Q: The target is the sulfur carrier protein ThiS from the PVC group, with this sequence: MTRKGMDEMKLTVNGEEHDHQGDGSIDALLEELGAKKEHTALMLNGTVIPSEDWNATTLKENDEIEMLVFVGGG

The starting binder is an antibody Fv, with these VH and VL sequences: VH: QVQLVQSGAEVKKPGSSVKVSCKASGYTFTDSDIHWVRQAPGQGLEWMGIIDASDGTAYYNQRFKGRVTITADESTSTAYMELSSLRSEDTAVYYCARWSYETFSLDYWGQGTLVTVSS VL: DIVMTQTPLSLSVTPGQPASISCRSSQSIPEIVRMILLHWYLQKPGQSPQLLIYKASNRFSGVPDRFSGSGSGTDFTLKISRVEAEDVGVYYCMQTDSTPYTFGQGTKLEIK

Structure prediction before any mutation:
Amino acid sequence: MTRKGMDEMKLTVNGEEHDHQGDGSIDALLEELGAKKEHTALMLNGTVIPSEDWNATTLKENDEIEMLVFVGGG
Amino acid sequence: QVQLVQSGAEVKKPGSSVKVSCKASGYTFTDSDIHWVRQAPGQGLEWMGIIDASDGTAYYNQRFKGRVTITADESTSTAYMELSSLRSEDTAVYYCARWSYETFSLDYWGQGTLVTVSS
Amino acid sequence: DIVMTQTPLSLSVTPGQPASISCRSSQSIPEIVRMILLHWYLQKPGQSPQLLIYKASNRFSGVPDRFSGSGSGTDFTLKISRVEAEDVGVYYCMQTDSTPYTFGQGTKLEIK
């Protein structure tokens, strides 16, 4: 079994290609981007995903993400 | 109700420092950020920076790099802004204001603290 | 830095008449995550600024419905349908889309 599909996932983040190296969780994506979870607003494929729903969300190849990360925040 | 109460007016000489306090009440202090905004006499509003009250991380407008330090004391629900190497053009009213993740803006402001820098 | 330019800088209005204030940004303020991070404040004489409109078009709690906001991209408008004496002061737009956060230079509203 190759790990090719588990090693890389292509996403679009704010209109630019992003090669996701994590497990397809939103937490892993935010960590790659250096974004604090508490300071992030996120929309997946045209749907705003509240932070309480992030644990139930798995990213897929070619998913389109819009995100806004606020400097600071608690 | 949310309230931000600032320390009183200050008169300072050029080259000195000033530290303004901002005591928050009516909400959980660590759930929001405190921003600092100043207004020179007869002038508009200038954003200075922000403190994340939950972890003490501060971010600054580069215009003030090296002269401004923003801190917070969670135990007293108080934010502080210290401006050093004061010049006459630093004469202004200094405001603290609360960031809201409902509005994504500054929803409640302190009463302002006049800092006058003169010889 | 995003420069916010307000017009007019001063406005003198008869009570009961409408008023309109324009705010233009030097860069587009995009709609991201269904939010346009452009806000309006009123600073009444001798007071701190108070939030009126957030995210371009939403009235903050306690703000009368005679205040409304609209716009997108680089062009934003605050309207007061019927100006009242308590509306005097300086109106500022503000963007929180990117740091440093910036304000317009202000529009002074007076009663004539």

Where do they meet?

A: Structures and outcomes here all come from computation, with no laboratory measurement behind them. Numbering is sequential along each chain; binder residues carry VH or VL, and all others are the target's.

CDR-L1 lies against a largely hydrophobic target surface including A41, M43, V48 and L68. CDR-H3 gathers around F70, while CDR-H2 and CDR-L3 meet V71. CDR-H2 also faces the polar residues K36 and H39.

Q: Taking the start as the incumbent, the best design so far, what does VH T57E do?

A: This CDR-H2 threonine only grazes K36. The replacement is predicted to be harmless but no gain, so the incumbent stays. The glutamate forms a salt bridge with K36 while VH D52 loses its own, suggesting that one charge pair simply displaces another.

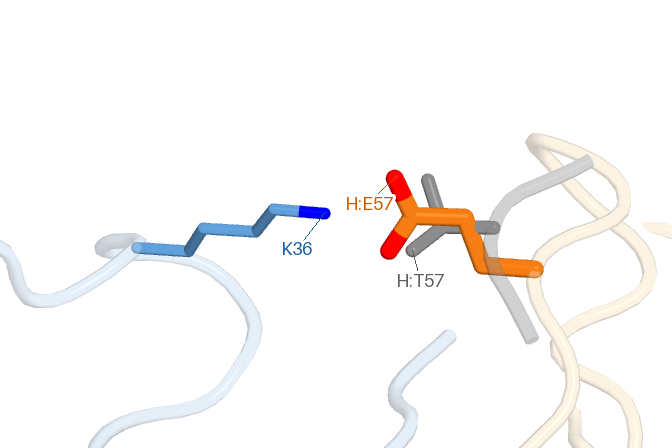
VH T57E beside target K36, with the old side chain gray, the new one orange and the target blue. Dashes in these pictures mark polar contacts in a single prediction; a bond that most other predictions lack is treated as absent in the text.

Q: What about VH S54G/VL V33I?

A: VH S54 in CDR-H2 has no stable contact. VL V33 in CDR-L1 nestles among A41, L42, V48, E66 and M67, with a backbone hydrogen bond to E66. The pair is predicted to be harmful. No reliable pose emerges, so contacts cannot explain the result.

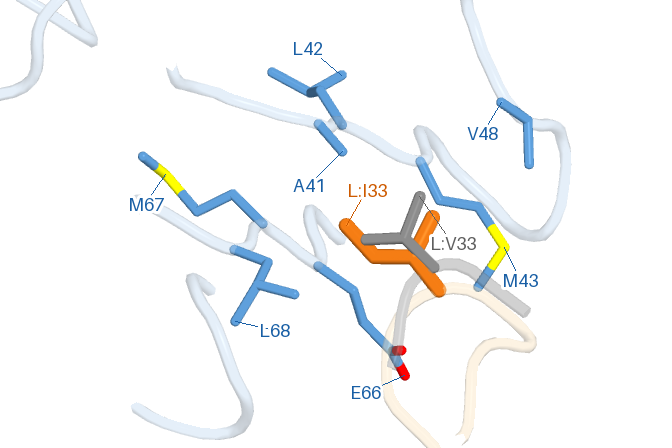
VL V33I among target A41, L42, V48, E66 and M67.

Q: And VH D52L/D55F/Y59R, all in CDR-H2?

A: Both aspartates form salt bridges with K36. VH D52 also hydrogen-bonds to H39 and touches G72, and VH Y59 rests on V71 and G72. This variant is predicted to be very harmful, and its placement is uncertain. Removing both acidic partners of the lysine is a plausible cause, though no replacement is isolated.

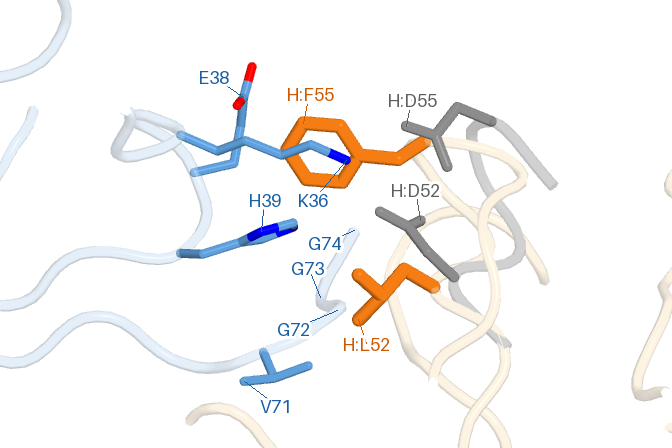
VH D52L/D55F, laid onto the earlier design's pose, near target K36, H39 and G72.

Q: How does VH Y101M fare?

A: The tyrosine, in CDR-H3, leans against H39 and F70. Methionine is predicted to be helpful, and this variant becomes the incumbent. It keeps both contacts and adds T40. Elsewhere, VH D33 now touches and hydrogen-bonds to H39, and VL I32 reaches E66. A slimmer, flexible side chain may let neighboring loops settle closer.

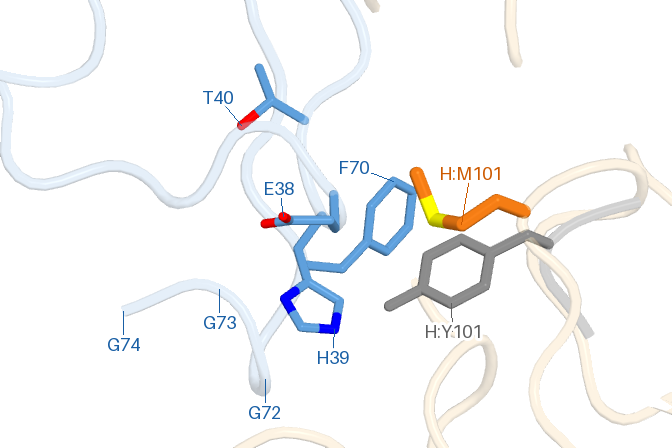
VH Y101M with target H39, T40 and F70.

Q: What does VL V33I do alone?

A: In the incumbent, the valine touches A41, L42, M43, V48, E66 and M67 and keeps its backbone hydrogen bond. Isoleucine is predicted to be harmful. It gains L68 but loses V48 and that bond, while VL I32 leaves E66 and VL R34 leaves V48. Even one extra carbon seems to unsettle the loop.

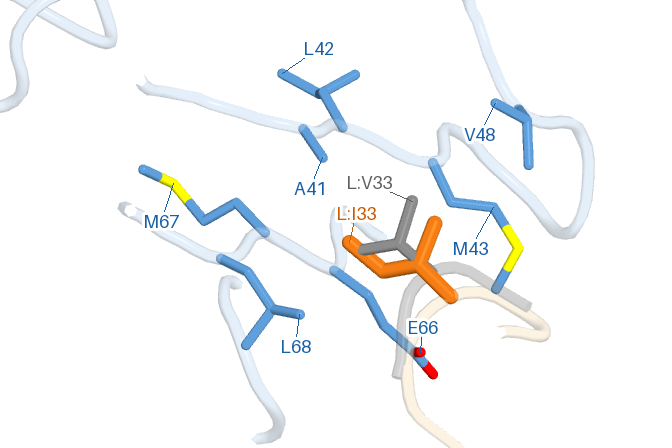
VL V33I with target A41, M43, V48, E66 and L68.

Q: What happens with VL R34G/T99A?

A: The CDR-L1 arginine lies across M43 and V48 and hydrogen-bonds to the G46 backbone; the CDR-L3 threonine touches V71. Together the replacements are predicted to be very harmful. Glycine merely brushes M43, and alanine has no lasting contact. Losing the arginine's reach and loosening the loop could account for this, but the two effects are not separated.

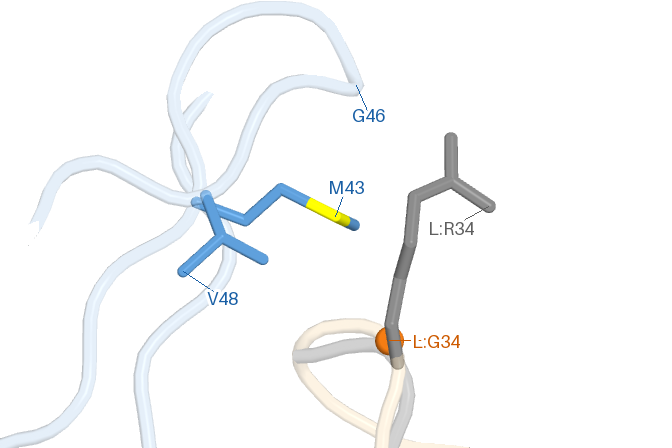
VL R34G beside target M43, G46 and V48.

Q: And VL E31S/L37F, in CDR-L1?

A: VL E31 makes no consistent contact, whereas VL L37 sits against L68 and F70. The variant is predicted to be very harmful and yields no dependable pose. Phenylalanine may be too bulky here, although losing the glutamate could also matter.

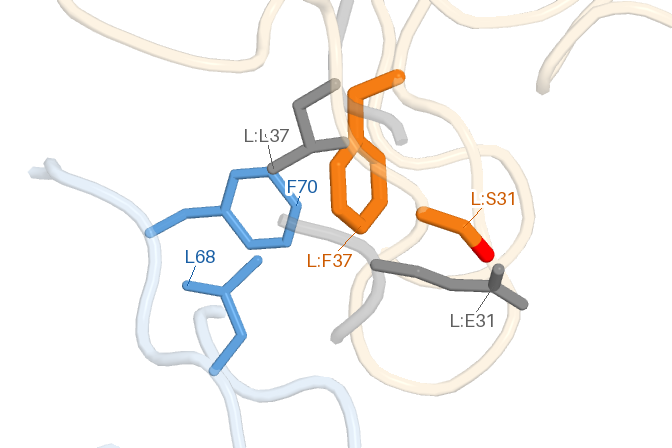
VL E31S/L37F with target L68 and F70.

Q: What about VL D97I?

A: This CDR-L3 aspartate has no regular partner on the target. Its replacement is predicted to be helpful and is carried forward. Isoleucine reaches L68, probably extending the hydrophobic interface where a carboxylate has little to offer.

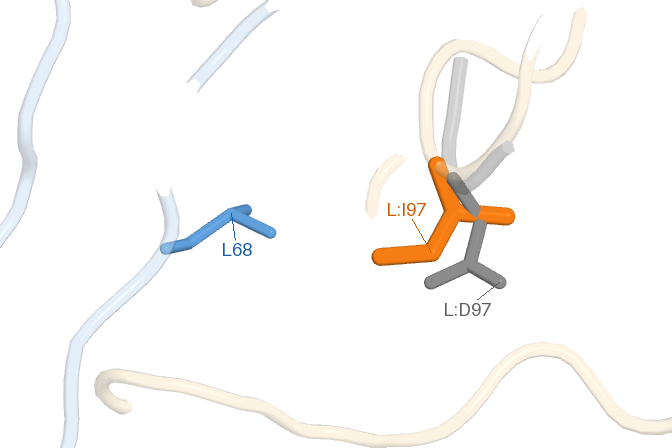
VL D97I next to target L68.

Q: How does VH F104T/VL T99A compare?

A: VH F104 in CDR-H3 contacts A41 and F70, and VL T99 contacts V71. The combination is predicted to be helpful and becomes the incumbent. The new threonine retains F70 and the alanine retains V71. In addition, framework residue VH W47 meets V71, VL I32 meets L68 and VL M35 meets F70. Smaller side chains may allow a closer fit overall. Neither earns the credit alone, but the result points to VL R34G as the likelier problem in the earlier pair.

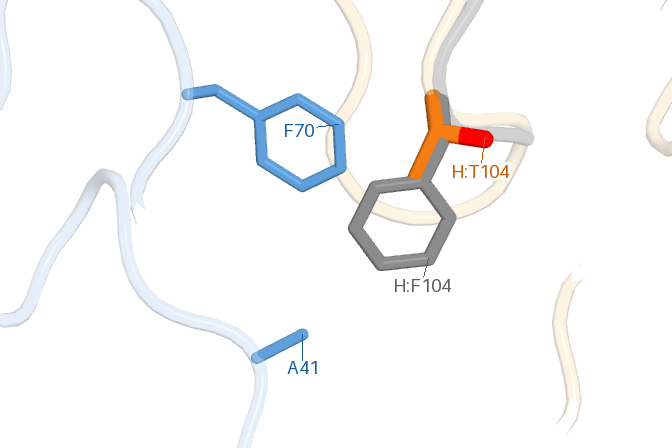
VH F104T with target A41 and F70.

Q: What comes of VH D55S/VH Y59W/VL Y101F?

A: VH D55 pairs with K36. VH Y59 touches V71 and G72 and hydrogen-bonds to the G72 backbone, while VL Y101 in CDR-L3 touches V71 and bonds to its backbone. The set is predicted to be very harmful. With no trustworthy pose, the cause is a guess: serine lacks the charge, phenylalanine lacks the hydroxyl, and tryptophan needs more room.

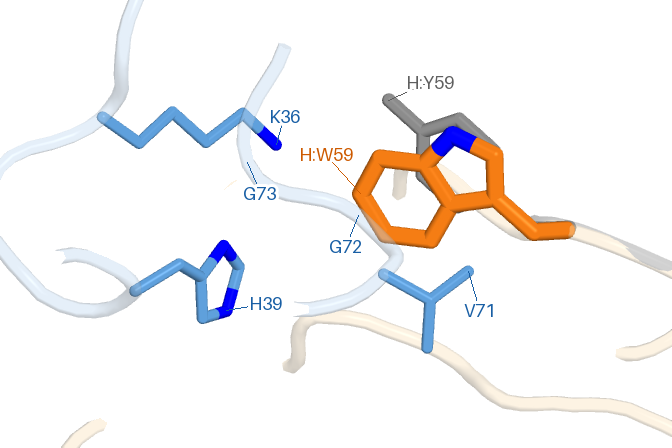
VH Y59W, laid onto the earlier design's pose, near target K36, V71 and G72.

Q: And VH I50M/VH S100D/VL L37V?

A: VH I50 in CDR-H2 touches V71, VH S100 in CDR-H3 has no stable contact, and VL L37 now touches only F70. These replacements are predicted to be helpful, and all enter the incumbent. Methionine spans V71 and G72, valine meets both L68 and F70, and the aspartate finds no steady partner. Better fitting hydrophobic side chains are a likely reason, though individual contributions are unknown.

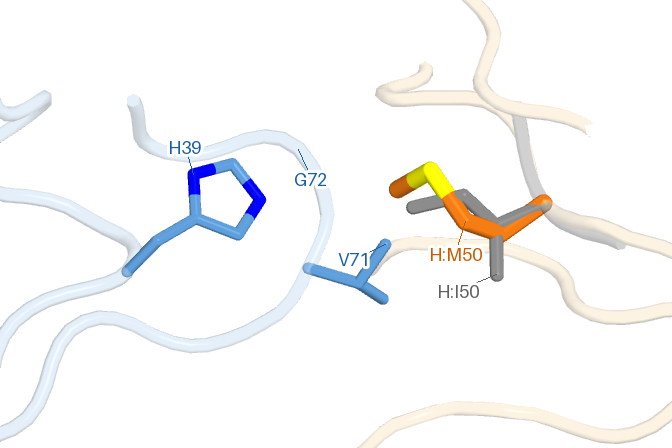
VH I50M with target H39, V71 and G72.

Q: What does VL V37W do?

A: The valine rests against L68 and F70. Tryptophan there is predicted to be very harmful, and the complex cannot be modelled with confidence. As with the phenylalanine variant, the likely trouble is a large ring in a small space.

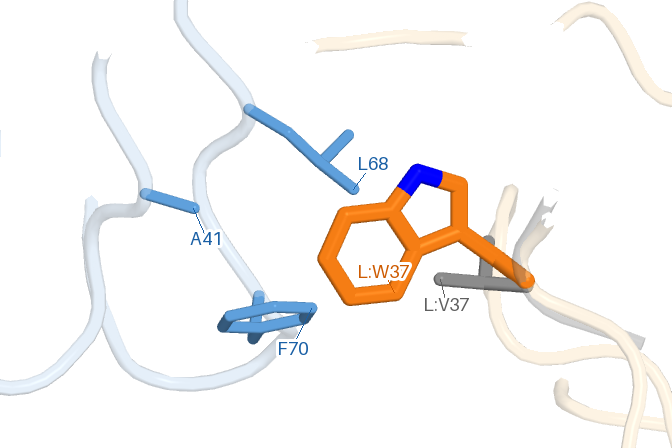
VL V37W near target A41, L68 and F70.

Q: What about VH D52A/VH S54D/VL V37L?

A: VH D52 pairs with K36 and touches H39, VH S54 has no lasting contact, and VL V37 meets L68 and F70. This variant is predicted to be harmful. Alanine only skims K36 and H39, and leucine loses L68. The new aspartate picks up the K36 salt bridge but lies near target E38, so charge repulsion may add to the cost of poorer packing.

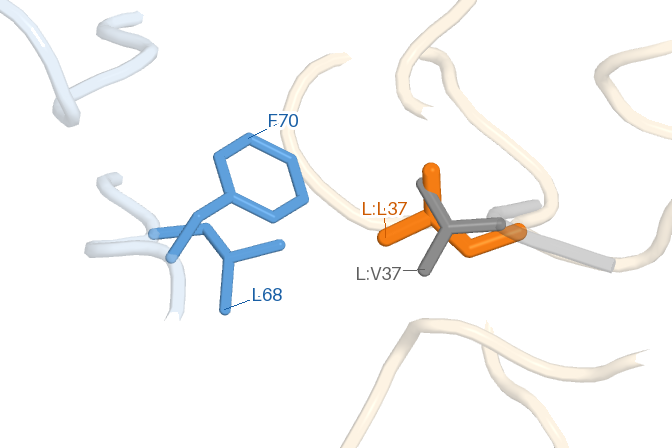
VL V37L beside target L68 and F70.

Q: How does VL I32M/T96W fare?

A: The CDR-L1 isoleucine contacts E66 and L68, and the CDR-L3 threonine grazes F70. The pair is predicted to be harmful. Both new residues keep those same contacts, while VH M101 shifts from H39 to A41. Added bulk might disturb the fit indirectly, but the contacts give no clear explanation.

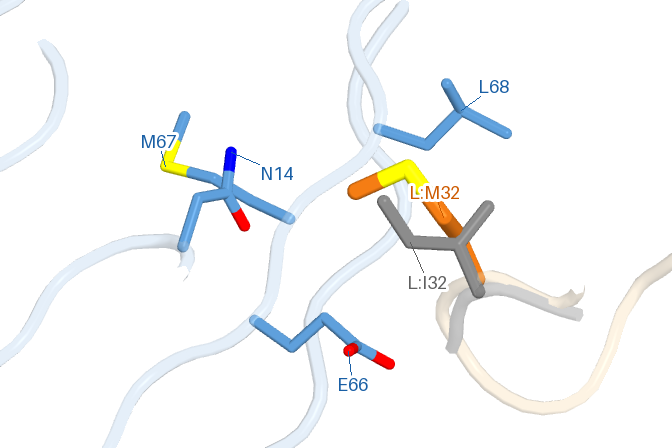
VL I32M with target N14, E66, M67 and L68.

Q: And VL V33L?

A: The valine still sits among A41, L42, M43, V48, E66 and M67, with its backbone bond to E66. Leucine is predicted to be very harmful. Like isoleucine, it loses V48 and the hydrogen bond. VL I32 also comes off E66 and L68, and VL R34 off M43. Both larger residues appear to displace CDR-L1.

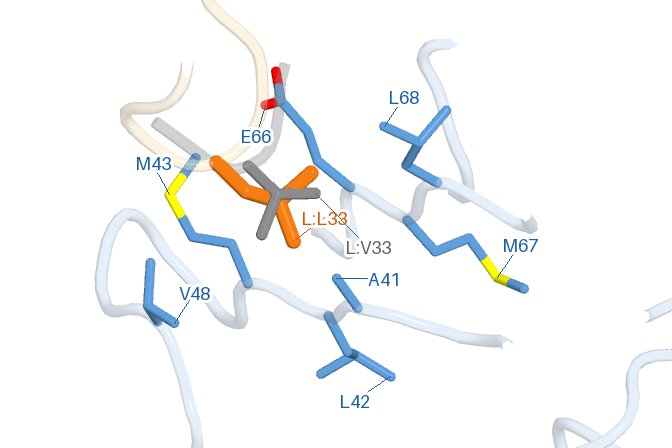
VL V33L among target A41, M43, V48, E66 and L68.

Q: Which design is best overall?

A: The one carrying VH I50M/S100D/Y101M/F104T and VL L37V/D97I/T99A. Relative to the start, these replacements together are predicted to be very helpful, and the interface is modelled with confidence.

Its sequences are: VH: QVQLVQSGAEVKKPGSSVKVSCKASGYTFTDSDIHWVRQAPGQGLEWMGMIDASDGTAYYNQRFKGRVTITADESTSTAYMELSSLRSEDTAVYYCARWDMETTSLDYWGQGTLVTVSS VL: DIVMTQTPLSLSVTPGQPASISCRSSQSIPEIVRMIVLHWYLQKPGQSPQLLIYKASNRFSGVPDRFSGSGSGTDFTLKISRVEAEDVGVYYCMQTISAPYTFGQGTKLEIK

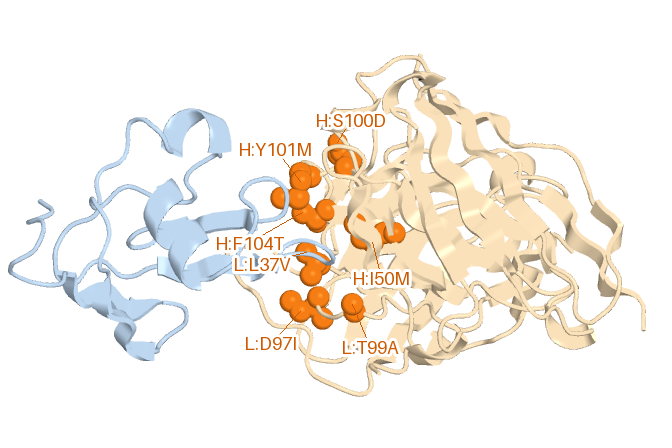
The whole final complex, with the target pale blue, the binder pale orange and side chains that differ from the start as orange spheres.

Q: What does this target want from a binder?

A: The predictions favor closely fitting hydrophobic side chains of modest size. On the target's strands, that means valine at VL 33 with its backbone bond to E66, flanked by VL I32 and by VL R34 reaching M43, V48 and G46. Around L68 and F70, they favor isoleucine at VL 97 and flexible methionine at VH 101, alongside the unchanged VH W99. Compact VL V37 and VH T104 suit this area too, as do VH M50 and VL A99 at V71, though their support comes from combined replacements.

At the polar edge, the favored design keeps VH D52 and VH D55 paired with K36 and VH D33 bonded to H39. It also retains VH Y59 and VL Y101 against V71, the latter bonding to its backbone.

The predictions argue against enlarging VL 33 or putting a large aromatic ring at VL 37. More tentatively, they disfavor glycine at VL 34, stripping away the acidic partners of K36, and moving an acid close to E38.